A proline in a helix, just beyond a pair of arginines and a tyrosine, was the landmark of the site at which an antibody Fv was modelled against a deazaflavin-dependent nitroreductase. The site also took in a glycine-rich loop and a methionine on a strand. Every structure and every effect on binding described here was computed, and none was measured.

The target sequence was: MSDGKDWNTSIIEEFRANEGRVGGQFAGAPMLLLHHRGRKSGREMVAPLMYQADENDPDTVYVFASKAGAPVDPEWYHNLRAAGRAEIERGTDRYAVTVEVVTGAERDRIYAEQARRYPGFADYERQTAGIRTIPVVALRRA

The starting Fv was: VH: EVTLKESGPALVKPTQTLTLTCTFSGFDLDDVGMVVGWIRQPPGKALEWLANILYEDEKQYNPSLKNRLTISKDTSKNQVVLTMTNMDPVDTATYYCARVSFGYFYVWGQGTMVTVSS VL: DIQMTQSPSSLSASVGDRVTITCLASEDIYKSLAWYQQKPGKAPKLLIYAASFLRSGVPSRFSGSGSGTDYTLTISSLQPEDFATYYCQQGDDLPLTFGGGTKVEIK

A model of the two together, with the target as the first chain:
């Protein structure tokens, strides 16, 4: 991933201009902007992420620390765990969320549904097997 | 697991309308993330994308064929249907349906050969 | 429309050779590039997506690289089952478009 800055900036601009929708290869994908703070630097950063909406609670979404199948967790995951809170932009709304790492059978169910919707996530799970379990993080409106 | 199978006529006369059906197993077509596409390949030639239909019933067509193509889905039969009007011998090809994710064709049917001749 | 120019159109190689296939897009496609393998009489099979991510079940001798307009598929040590036609495809913008293909033949 050689040009994440220009790519991220372009996605963020499109997201904000189109009520949270992103086109091109992401057409139809549910996207949010995660606002997170570096656990050591204190620097605020914005990450565009896919999310899975909870079936029953409209105030809960799930994000996936897959980092495209890399053997280590992404920095935003560590930052969220350190802070226990974050802000997200979803649609046209920006709001505070609490952070919960989902574990056990519930984690597996949510991840399996993501992999069913987007087969690349099954690839990521295979690539990380025996190395790490990809975290699933619940973000709930505070 | 998604599987796909194309069906339709093997022979079509010029000017007729081709109707192709893609039958799925393993998924509901209305599920989030389900996108189905059609691609064709003339004998010995490169692949050409035709159309996609998204789970929200949004449709995407190759503009070079836009006035000839209609894509639809029938969720009760777990089928996607492609029609192509005014067939011509240059449309002779193997026609594939495929599961699409982020513009990539992840799972393909086996293909069905359609010959257009009088 | 984004045009995909694939080269070479064919090549001959021996088992064990390193093979490199190039795909040029007419404009930036932001790594939205796939590679497919097609054997005679069969449907294409997705090998690589997003320029460099290997599809499940694809041998590690296949790799993809590139950014902007220039992309490469590499087979590090060609095997007998790798003699096939390879296609690149951009997924960035509609219409979705394919390269003309590269036929890899036994020398």
């Amino acid at each position: 991933m050689s040009d994440g800055k220009d790519w991220n900036t372009s996605i963020i601009e499109e997201f904000r201009a189109n009520e949270g929708r992103v086109g091109g290869q992401f057409a139809g994908a549910p996207m949010l902007l995660l606002h997170h703070r570096g656990r050591k630097s204190g620097r605020e950063m914005v990450a565009p992420l896919m999310y899975q909406a909870d079936e029953n609670d409209p105030d809960t979404v799930y994000v996936f620390a897959s980092k495209a199948g890399a053997p280590v967790d992404p920095e935003w995951y560590h930052n969220l765990r350190a802070a226990g809170r974050a802000e997200i932009e979803r649609g046209t709304d920006r709001y505070a969320v609490t952070v919960e790492v989902v574990t056990g059978a519930e984690r597996d169910r949510i991840y399996a549904e993501q992999a069913r919707r987007y087969p690349g996530f099954a690839d990521y799970e295979r690539q990380t097997a025996g190395i790490r379990t990809i975290p699933v993080v619940a973000l709930r409106r505070a | 697991e998604v599987t796909l199978k194309e069906s339709g006529p093997a022979l079509v006369k010029p000017t007729q309308t081709l109707t192709l059906t893609c039958t799925f197993s393993g998924f509901d077509l209305d599920d989030v993330g389900m996108v189905v596409g059609w691609i064709r390949q003339p004998p010995g030639k490169a692949l050409e994308w035709l159309a996609n239909i998204l789970y929200e019933d949004e449709k995407q067509y190759n503009p070079s064929l836009k006035n000839r193509l209609t894509i639809s889905k029938d969720t009760s039969k777990n089928q996607v249907v492609l029609t192509m009007t005014n067939m011509d011998p240059v449309d002779t090809a193997t026609y594939y349906c495929a599961r699409v994710s982020f513009g990539y064709f992840y799972v393909w049917g086996q293909g069905t050969m359609v010959t257009v001749s009088s | 429309d984004i045009q995909m120019t694939q080269s070479p159109s064919s090549l001959s190689a021996s088992v064990g050779d390193r093979v490199t296939i190039t795909c040029l897009a007419s404009e930036d496609i932001y790594k939205s590039l796939a590679w497919y393998q097609q054997k005679p009489g069969k449907a294409p099979k997705l090998l690589i997506y997003a320029a460099s991510f290997l599809r499940s079940g694809v041998p590690s001798r296949f790799s993809g690289s590139g950014s902007g307009t220039d992309y490469t598929l590499t087979i590090s040590s060609l095997q007998p089952e790798d003699f096939a036609t390879y296609y690149c495809q951009q997924g960035d913008d509609l219409p979705l478009t394919f390269g003309g293909g590269t036929k890899v033949e036994i020398k």

Numbering is sequential along each chain shown. Antibody residues are marked heavy or light, and unmarked residues belong to the target. At the outset, heavy CDR3 lay against the proline, Pro119, and reached across to Phe26, Met50 and Tyr118. Heavy CDR1 faced Arg116 and Arg117, heavy CDR2 met the loop at Gly28, and the light chain hydrogen-bonded to Gln25 and Asp123. Each mutant was built on the best design so far, called the reference, and compared with it.

Heavy Phe102Tyr added a hydroxyl to the CDR3 ring that rested among Gln25, Phe26, Met50 and Tyr118. In this mutant, the predicted interaction with the target was weakened. The complex could not be modelled reliably, but a plausible reason was the cost of stripping water from a polar group in largely nonpolar surroundings.

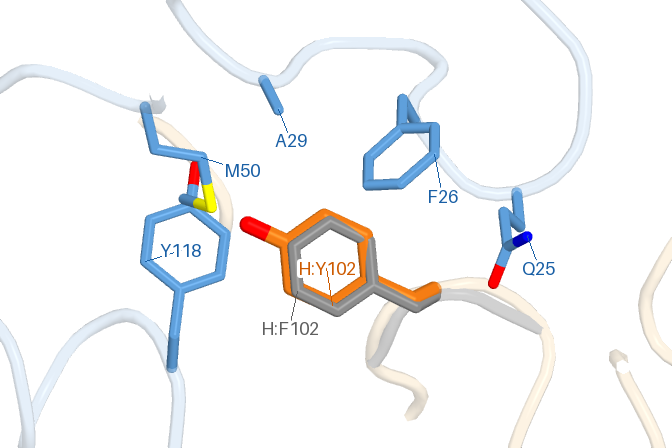
Heavy Phe102Tyr is laid onto the reference pose, with the old side chain gray, the new one orange, and target Gln25, Phe26, Met50 and Tyr118 blue. Dashes in these pictures mark polar contacts in a single prediction; the description keeps to bonds found in a majority of the models.

Heavy Tyr106Leu exchanged the CDR3 ring lying against Pro119 for a branched aliphatic side chain. Compared with the reference, the mutant was expected to bind more weakly. Its placement on the target was uncertain. Aromatic faces pair well with proline rings, though the loss of either the ring or its hydroxyl could have been responsible.

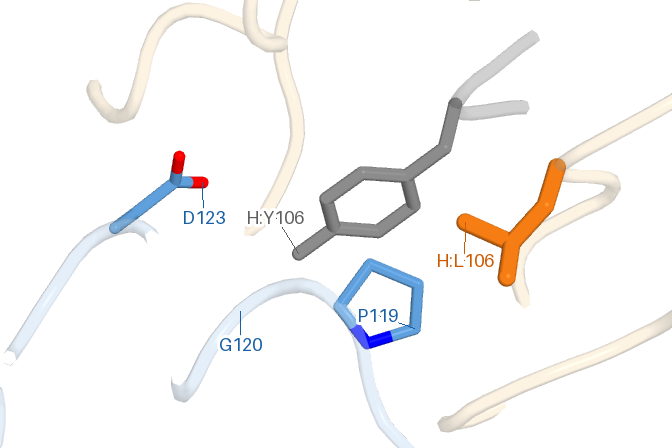
Heavy Tyr106Leu is shown with target Pro119, Gly120 and Asp123.

Heavy Phe27Tyr placed a hydroxyl on a CDR1 ring that leaned against Arg116. In silico, the mutation lowered affinity. No dependable structure emerged to explain why. This position often helps to support the CDR1 loop, so the hydroxyl may have disturbed the antibody's own packing.

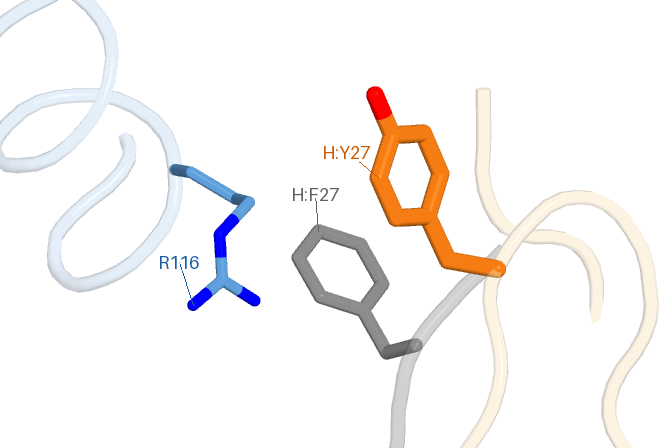
Heavy Phe27Tyr is laid onto the reference pose beside target Arg116.

Heavy Phe102Leu put a smaller, nonaromatic side chain in place of the ring contacting Gln25, Phe26, Met50 and Tyr118. Introducing it raised predicted binding, and the mutant became the reference. The leucine retained Phe26, Met50 and Tyr118 as partners, while heavy Met34 came to rest against Arg116. Leucine probably fitted this hydrophobic patch more easily, letting the heavy chain settle against the target.

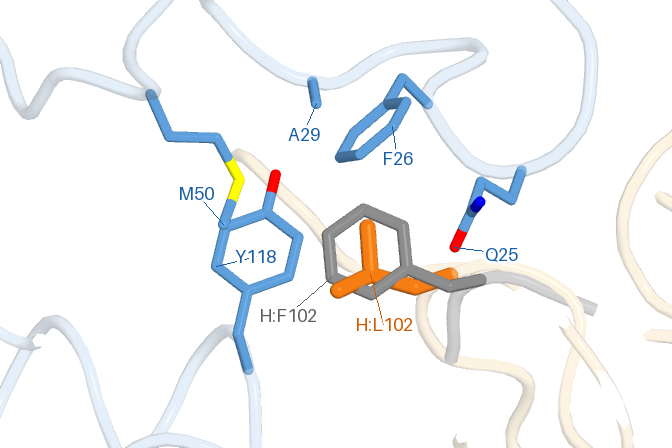
Heavy Phe102Leu is shown among target Gln25, Phe26, Met50 and Tyr118.

Heavy Ser101Asp brought a negative charge to a small CDR3 residue in contact with Pro119. The modelled interaction was weakened in this mutant. The aspartate touched both Tyr118 and Pro119 but formed no salt bridge, which suggested that a carboxylate had been partly buried without compensation.

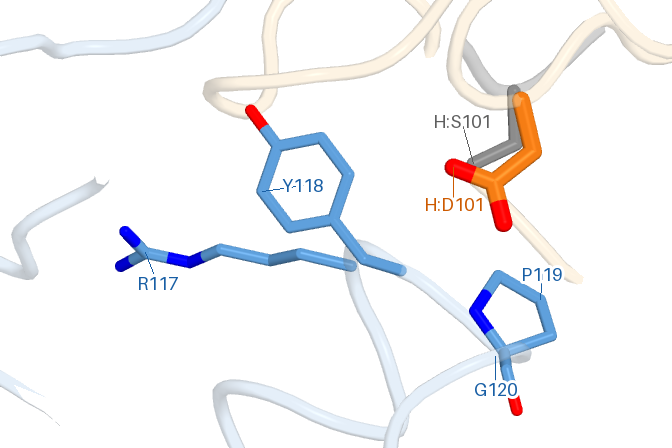
Heavy Ser101Asp is shown with target Arg117, Tyr118, Pro119 and Gly120.

Light Phe53Ser removed a CDR2 ring that, in the reference, lay against Ala68, Tyr124 and Gln127. This mutant was expected to bind more tightly, and it was carried forward. The serine had no persistent partner on the target, and heavy Ser101 lost its contact with Pro119. The contacts alone did not explain the gain, although the bulky ring may have hindered the seating of the rest of the Fv.

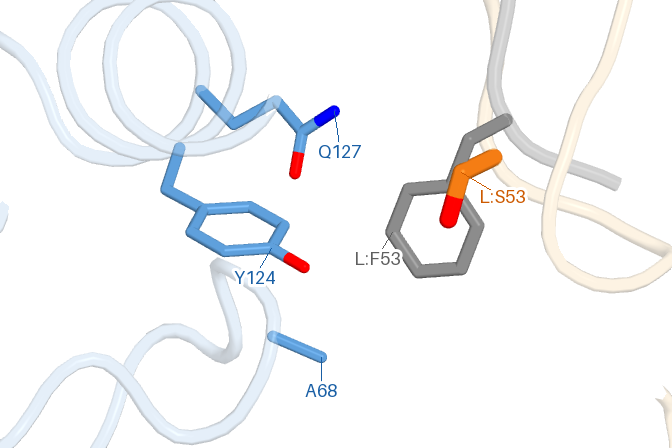
Light Phe53Ser is shown with target Ala68, Tyr124 and Gln127.

Heavy Leu102Trp set the largest aromatic side chain where leucine met Phe26, Met50 and Tyr118. Computed affinity fell sharply. The Fv could no longer be placed with confidence, most likely because the patch had too little room for a rigid indole.

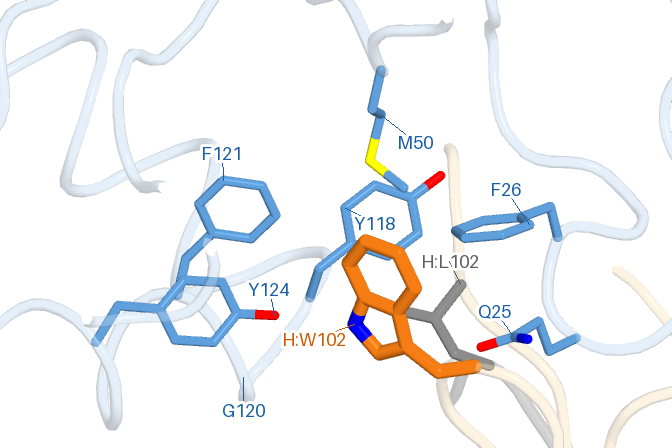
Heavy Leu102Trp is shown among target Phe26, Met50, Tyr118 and Phe121.

Heavy Glu56Asn shortened and neutralized a CDR2 residue that had no lasting contact with the target. Introducing the mutation raised predicted binding, and it joined heavy Phe102Leu and light Phe53Ser in the reference. The asparagine only grazed Gly28, but the backbone of heavy Leu102 gained a hydrogen bond to Gln25. The benefit therefore seemed indirect, perhaps arising from a better approach to the glycine-rich loop.

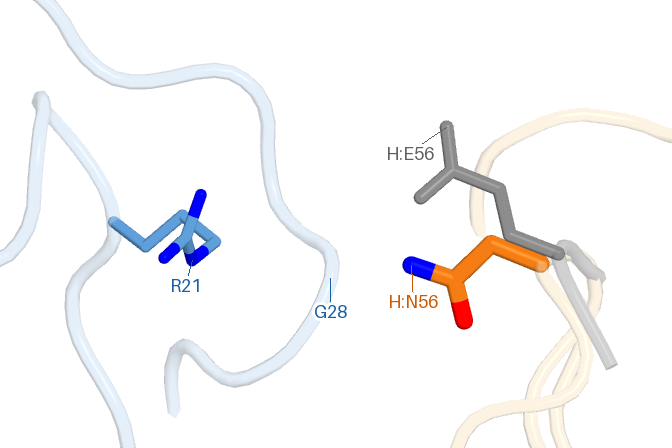
Heavy Glu56Asn is shown with target Arg21 and Gly28.

Heavy Tyr55Arg replaced the neighboring CDR2 tyrosine, which covered Gly28 and hydrogen-bonded to its backbone. In this mutant, the computed interaction was weakened. The arginine found no stable partner, and the bond from heavy Leu102 to Gln25 disappeared, although heavy Arg99 gained one to the backbone of Arg116. A flat ring with a hydroxyl apparently suited the exposed glycine backbone better than a flexible cation did.

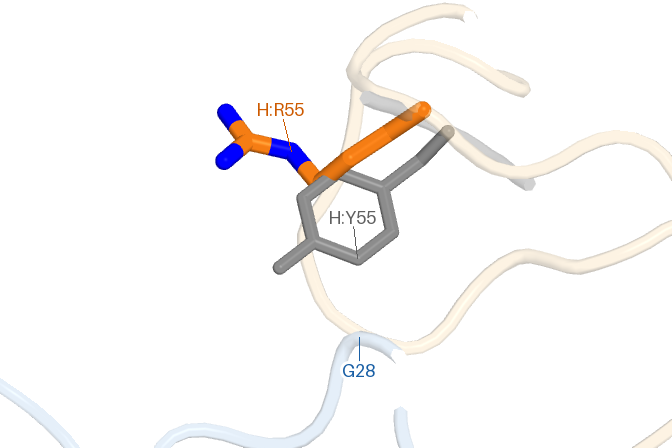
Heavy Tyr55Arg is shown beside target Gly28.

Heavy Leu102Tyr returned a phenol to the position where leucine nestled against Phe26, Met50 and Tyr118 and bonded through its backbone to Gln25. The mutant was expected to bind far more weakly than the reference. It yielded no trustworthy pose, but the result agreed with the earlier substitutions here in suggesting that both aromatic bulk and polarity were poorly accommodated.

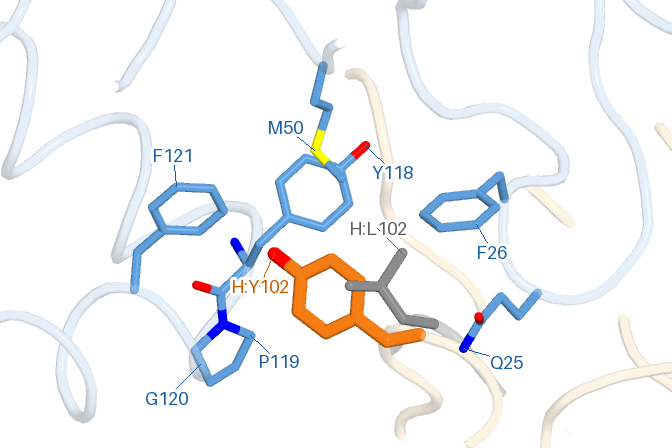
Heavy Leu102Tyr is laid onto the reference pose among target Gln25, Phe26, Met50 and Tyr118.

Heavy Val32Tyr enlarged a CDR1 side chain that sat against Pro30 and Arg117. In silico, affinity dropped steeply. The tyrosine kept the contact with Arg117 but not with Pro30, and heavy Leu102 lost its bond to Gln25. The ring was probably too large for the space that valine had filled.

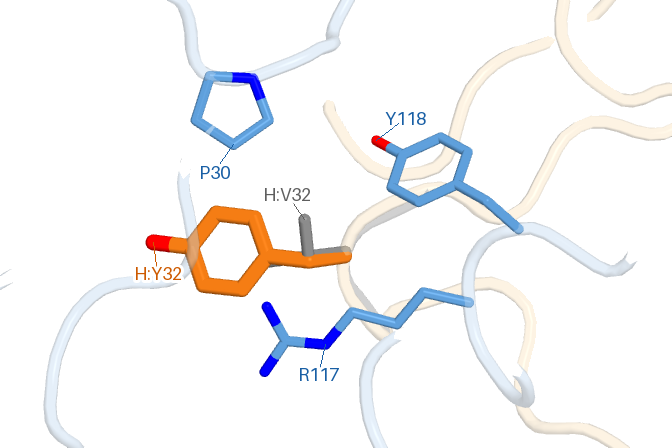
Heavy Val32Tyr is shown with target Pro30, Arg117 and Tyr118.

Heavy Val32Asp presented Pro30 and Arg117 with a carboxylate of roughly the valine's size. Introducing it greatly lowered predicted binding. The aspartate lay against Arg117 and formed a salt bridge with it, yet the Pro30 contact and the bond from heavy Leu102 to Gln25 were both lost. Together, the two mutants at this position implied that a compact nonpolar fit was worth more than either added surface or charge pairing.

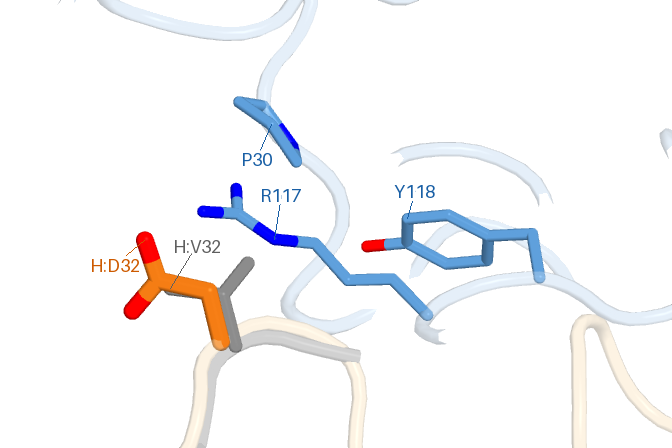
Heavy Val32Asp is shown with target Pro30, Arg117 and Tyr118.

Light Tyr30Phe took the hydroxyl from a CDR1 ring that rested on Trp7. The predicted interaction was essentially preserved, and the reference kept its tyrosine. Phenylalanine also lay against Trp7, so this contact appeared to need no help from the hydroxyl.

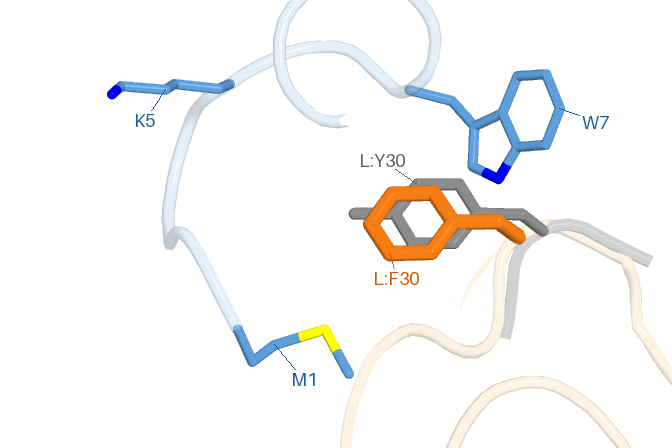
Light Tyr30Phe is shown with target Met1, Lys5 and Trp7.

Heavy Glu58Phe substituted a hydrophobic ring for a CDR2 glutamate that just brushed Ala27 and Gly28. Weaker binding was expected of this mutant than of the reference. The phenylalanine made no consistent contact, and the bond from heavy Leu102 to Gln25 was lost. A polar residue at the rim had presumably been traded for a ring with nothing to bury itself against.

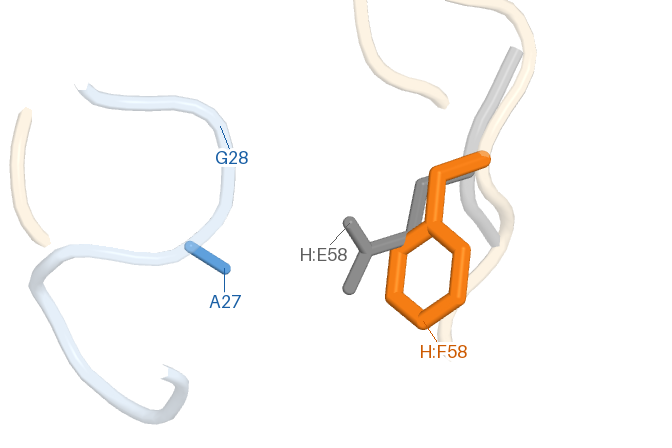
Heavy Glu58Phe is shown beside target Ala27 and Gly28.

Light Ser53Thr added a methyl group to the CDR2 serine, which by now made glancing contact with Gln127. Computed affinity hardly changed, and serine was retained. The threonine skimmed Asp123 and Gln127, while light Arg55 lost its salt bridge to Asp123 at no evident net cost. Either small polar residue seemed acceptable at this edge.

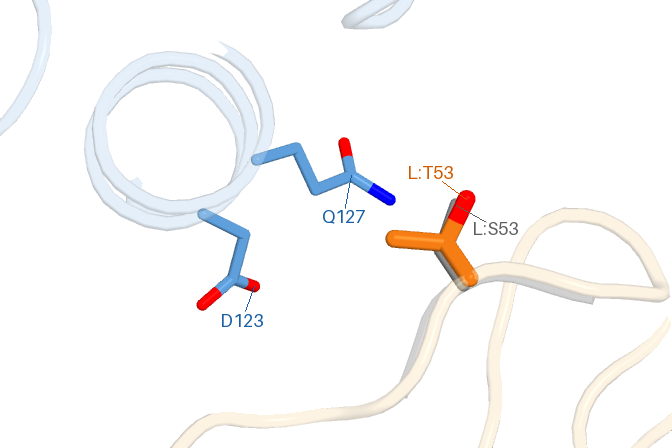
Light Ser53Thr is shown with target Asp123 and Gln127.

Heavy Leu54Ser put a small polar side chain in place of the CDR2 leucine that covered Ala27. Introducing it lowered modelled binding. The serine scarcely reached Ala27 and Gly28, and heavy Leu102 again lost its bond to Gln25. The nonpolar contact with Ala27 had probably helped to hold the antibody in register with the loop.

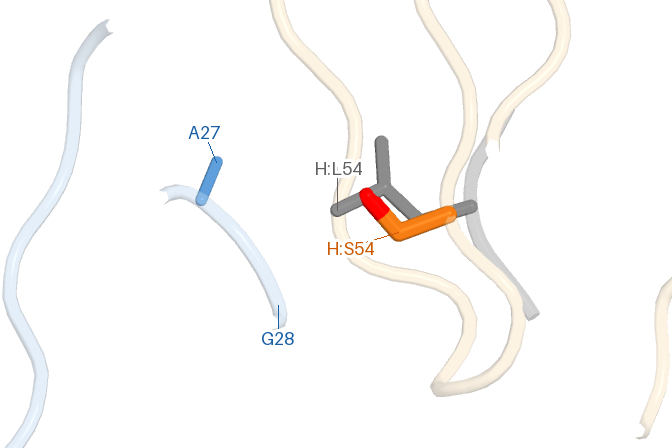
Heavy Leu54Ser is shown beside target Ala27 and Gly28.

Heavy Tyr106Phe kept the CDR3 ring that lay on Pro119 and removed only its hydroxyl. In this mutant, the predicted interaction was severely weakened, and no reliable pose was obtained. Since leucine and phenylalanine both lack the hydroxyl, that group appeared to matter. The contacts did not show why, as the tyrosine had no modelled hydrogen bond to the target.

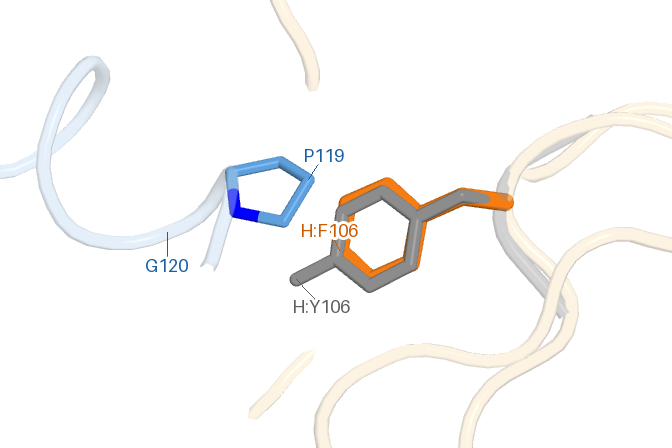
Heavy Tyr106Phe is laid onto the reference pose beside target Pro119 and Gly120.

The best design overall combined heavy Glu56Asn/Phe102Leu with light Phe53Ser. It was predicted to bind far better than the starting Fv, and its interface was modelled with confidence.

Its sequence was: VH: EVTLKESGPALVKPTQTLTLTCTFSGFDLDDVGMVVGWIRQPPGKALEWLANILYNDEKQYNPSLKNRLTISKDTSKNQVVLTMTNMDPVDTATYYCARVSLGYFYVWGQGTMVTVSS VL: DIQMTQSPSSLSASVGDRVTITCLASEDIYKSLAWYQQKPGKAPKLLIYAASSLRSGVPSRFSGSGSGTDYTLTISSLQPEDFATYYCQQGDDLPLTFGGGTKVEIK

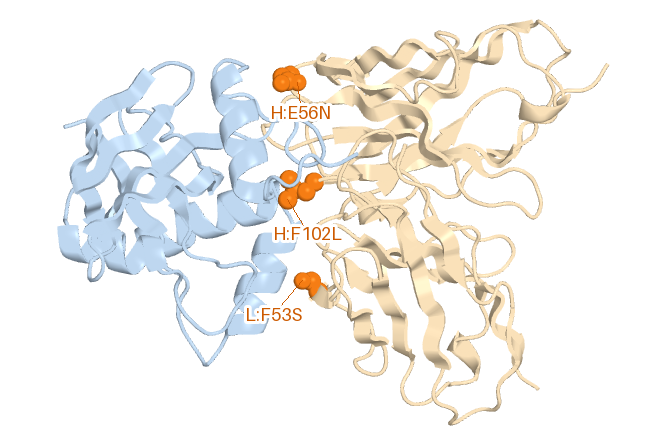
The final complex is shown with the target pale blue, the Fv pale orange, and the side chains that differ from the start as orange spheres.

At the center of this site, the predictions favored a medium-sized aliphatic residue, heavy Leu102, against Phe26, Met50 and Tyr118, and heavy Tyr106, complete with its hydroxyl, against Pro119. They favored compact, nonpolar heavy Val32 beside Pro30 and Arg117, and phenylalanine over tyrosine at heavy 27. Along the glycine-rich loop, the preferred partners were heavy Leu54 for Ala27 and heavy Tyr55 for the Gly28 backbone, with neutral asparagine at heavy 56. On the light chain, a small polar residue suited position 53, and either tyrosine or phenylalanine at position 30 served for Trp7.

Polar contacts completed the modelled interface. Heavy Asp31 paired with Arg116, heavy Arg99 with the Arg117 backbone, light Ser32 with Gln25, light Tyr49 and light Arg55 with Asp123, and the backbone of light Leu54 with Arg126, although none of these positions was mutated. The backbone bond from heavy Leu102 to Gln25 appeared with one predicted gain and vanished in several losses, making it a likely sign of good seating.

The predictions disfavored aromatic bulk at heavy 32, 58 and 102 and at light 53, carboxylates at heavy 32 and 101, serine at heavy 54 and arginine at heavy 55. On the whole, they rewarded side chains matched in size and polarity to the local surface, and neither a larger ring nor a new salt bridge made up for a poor match.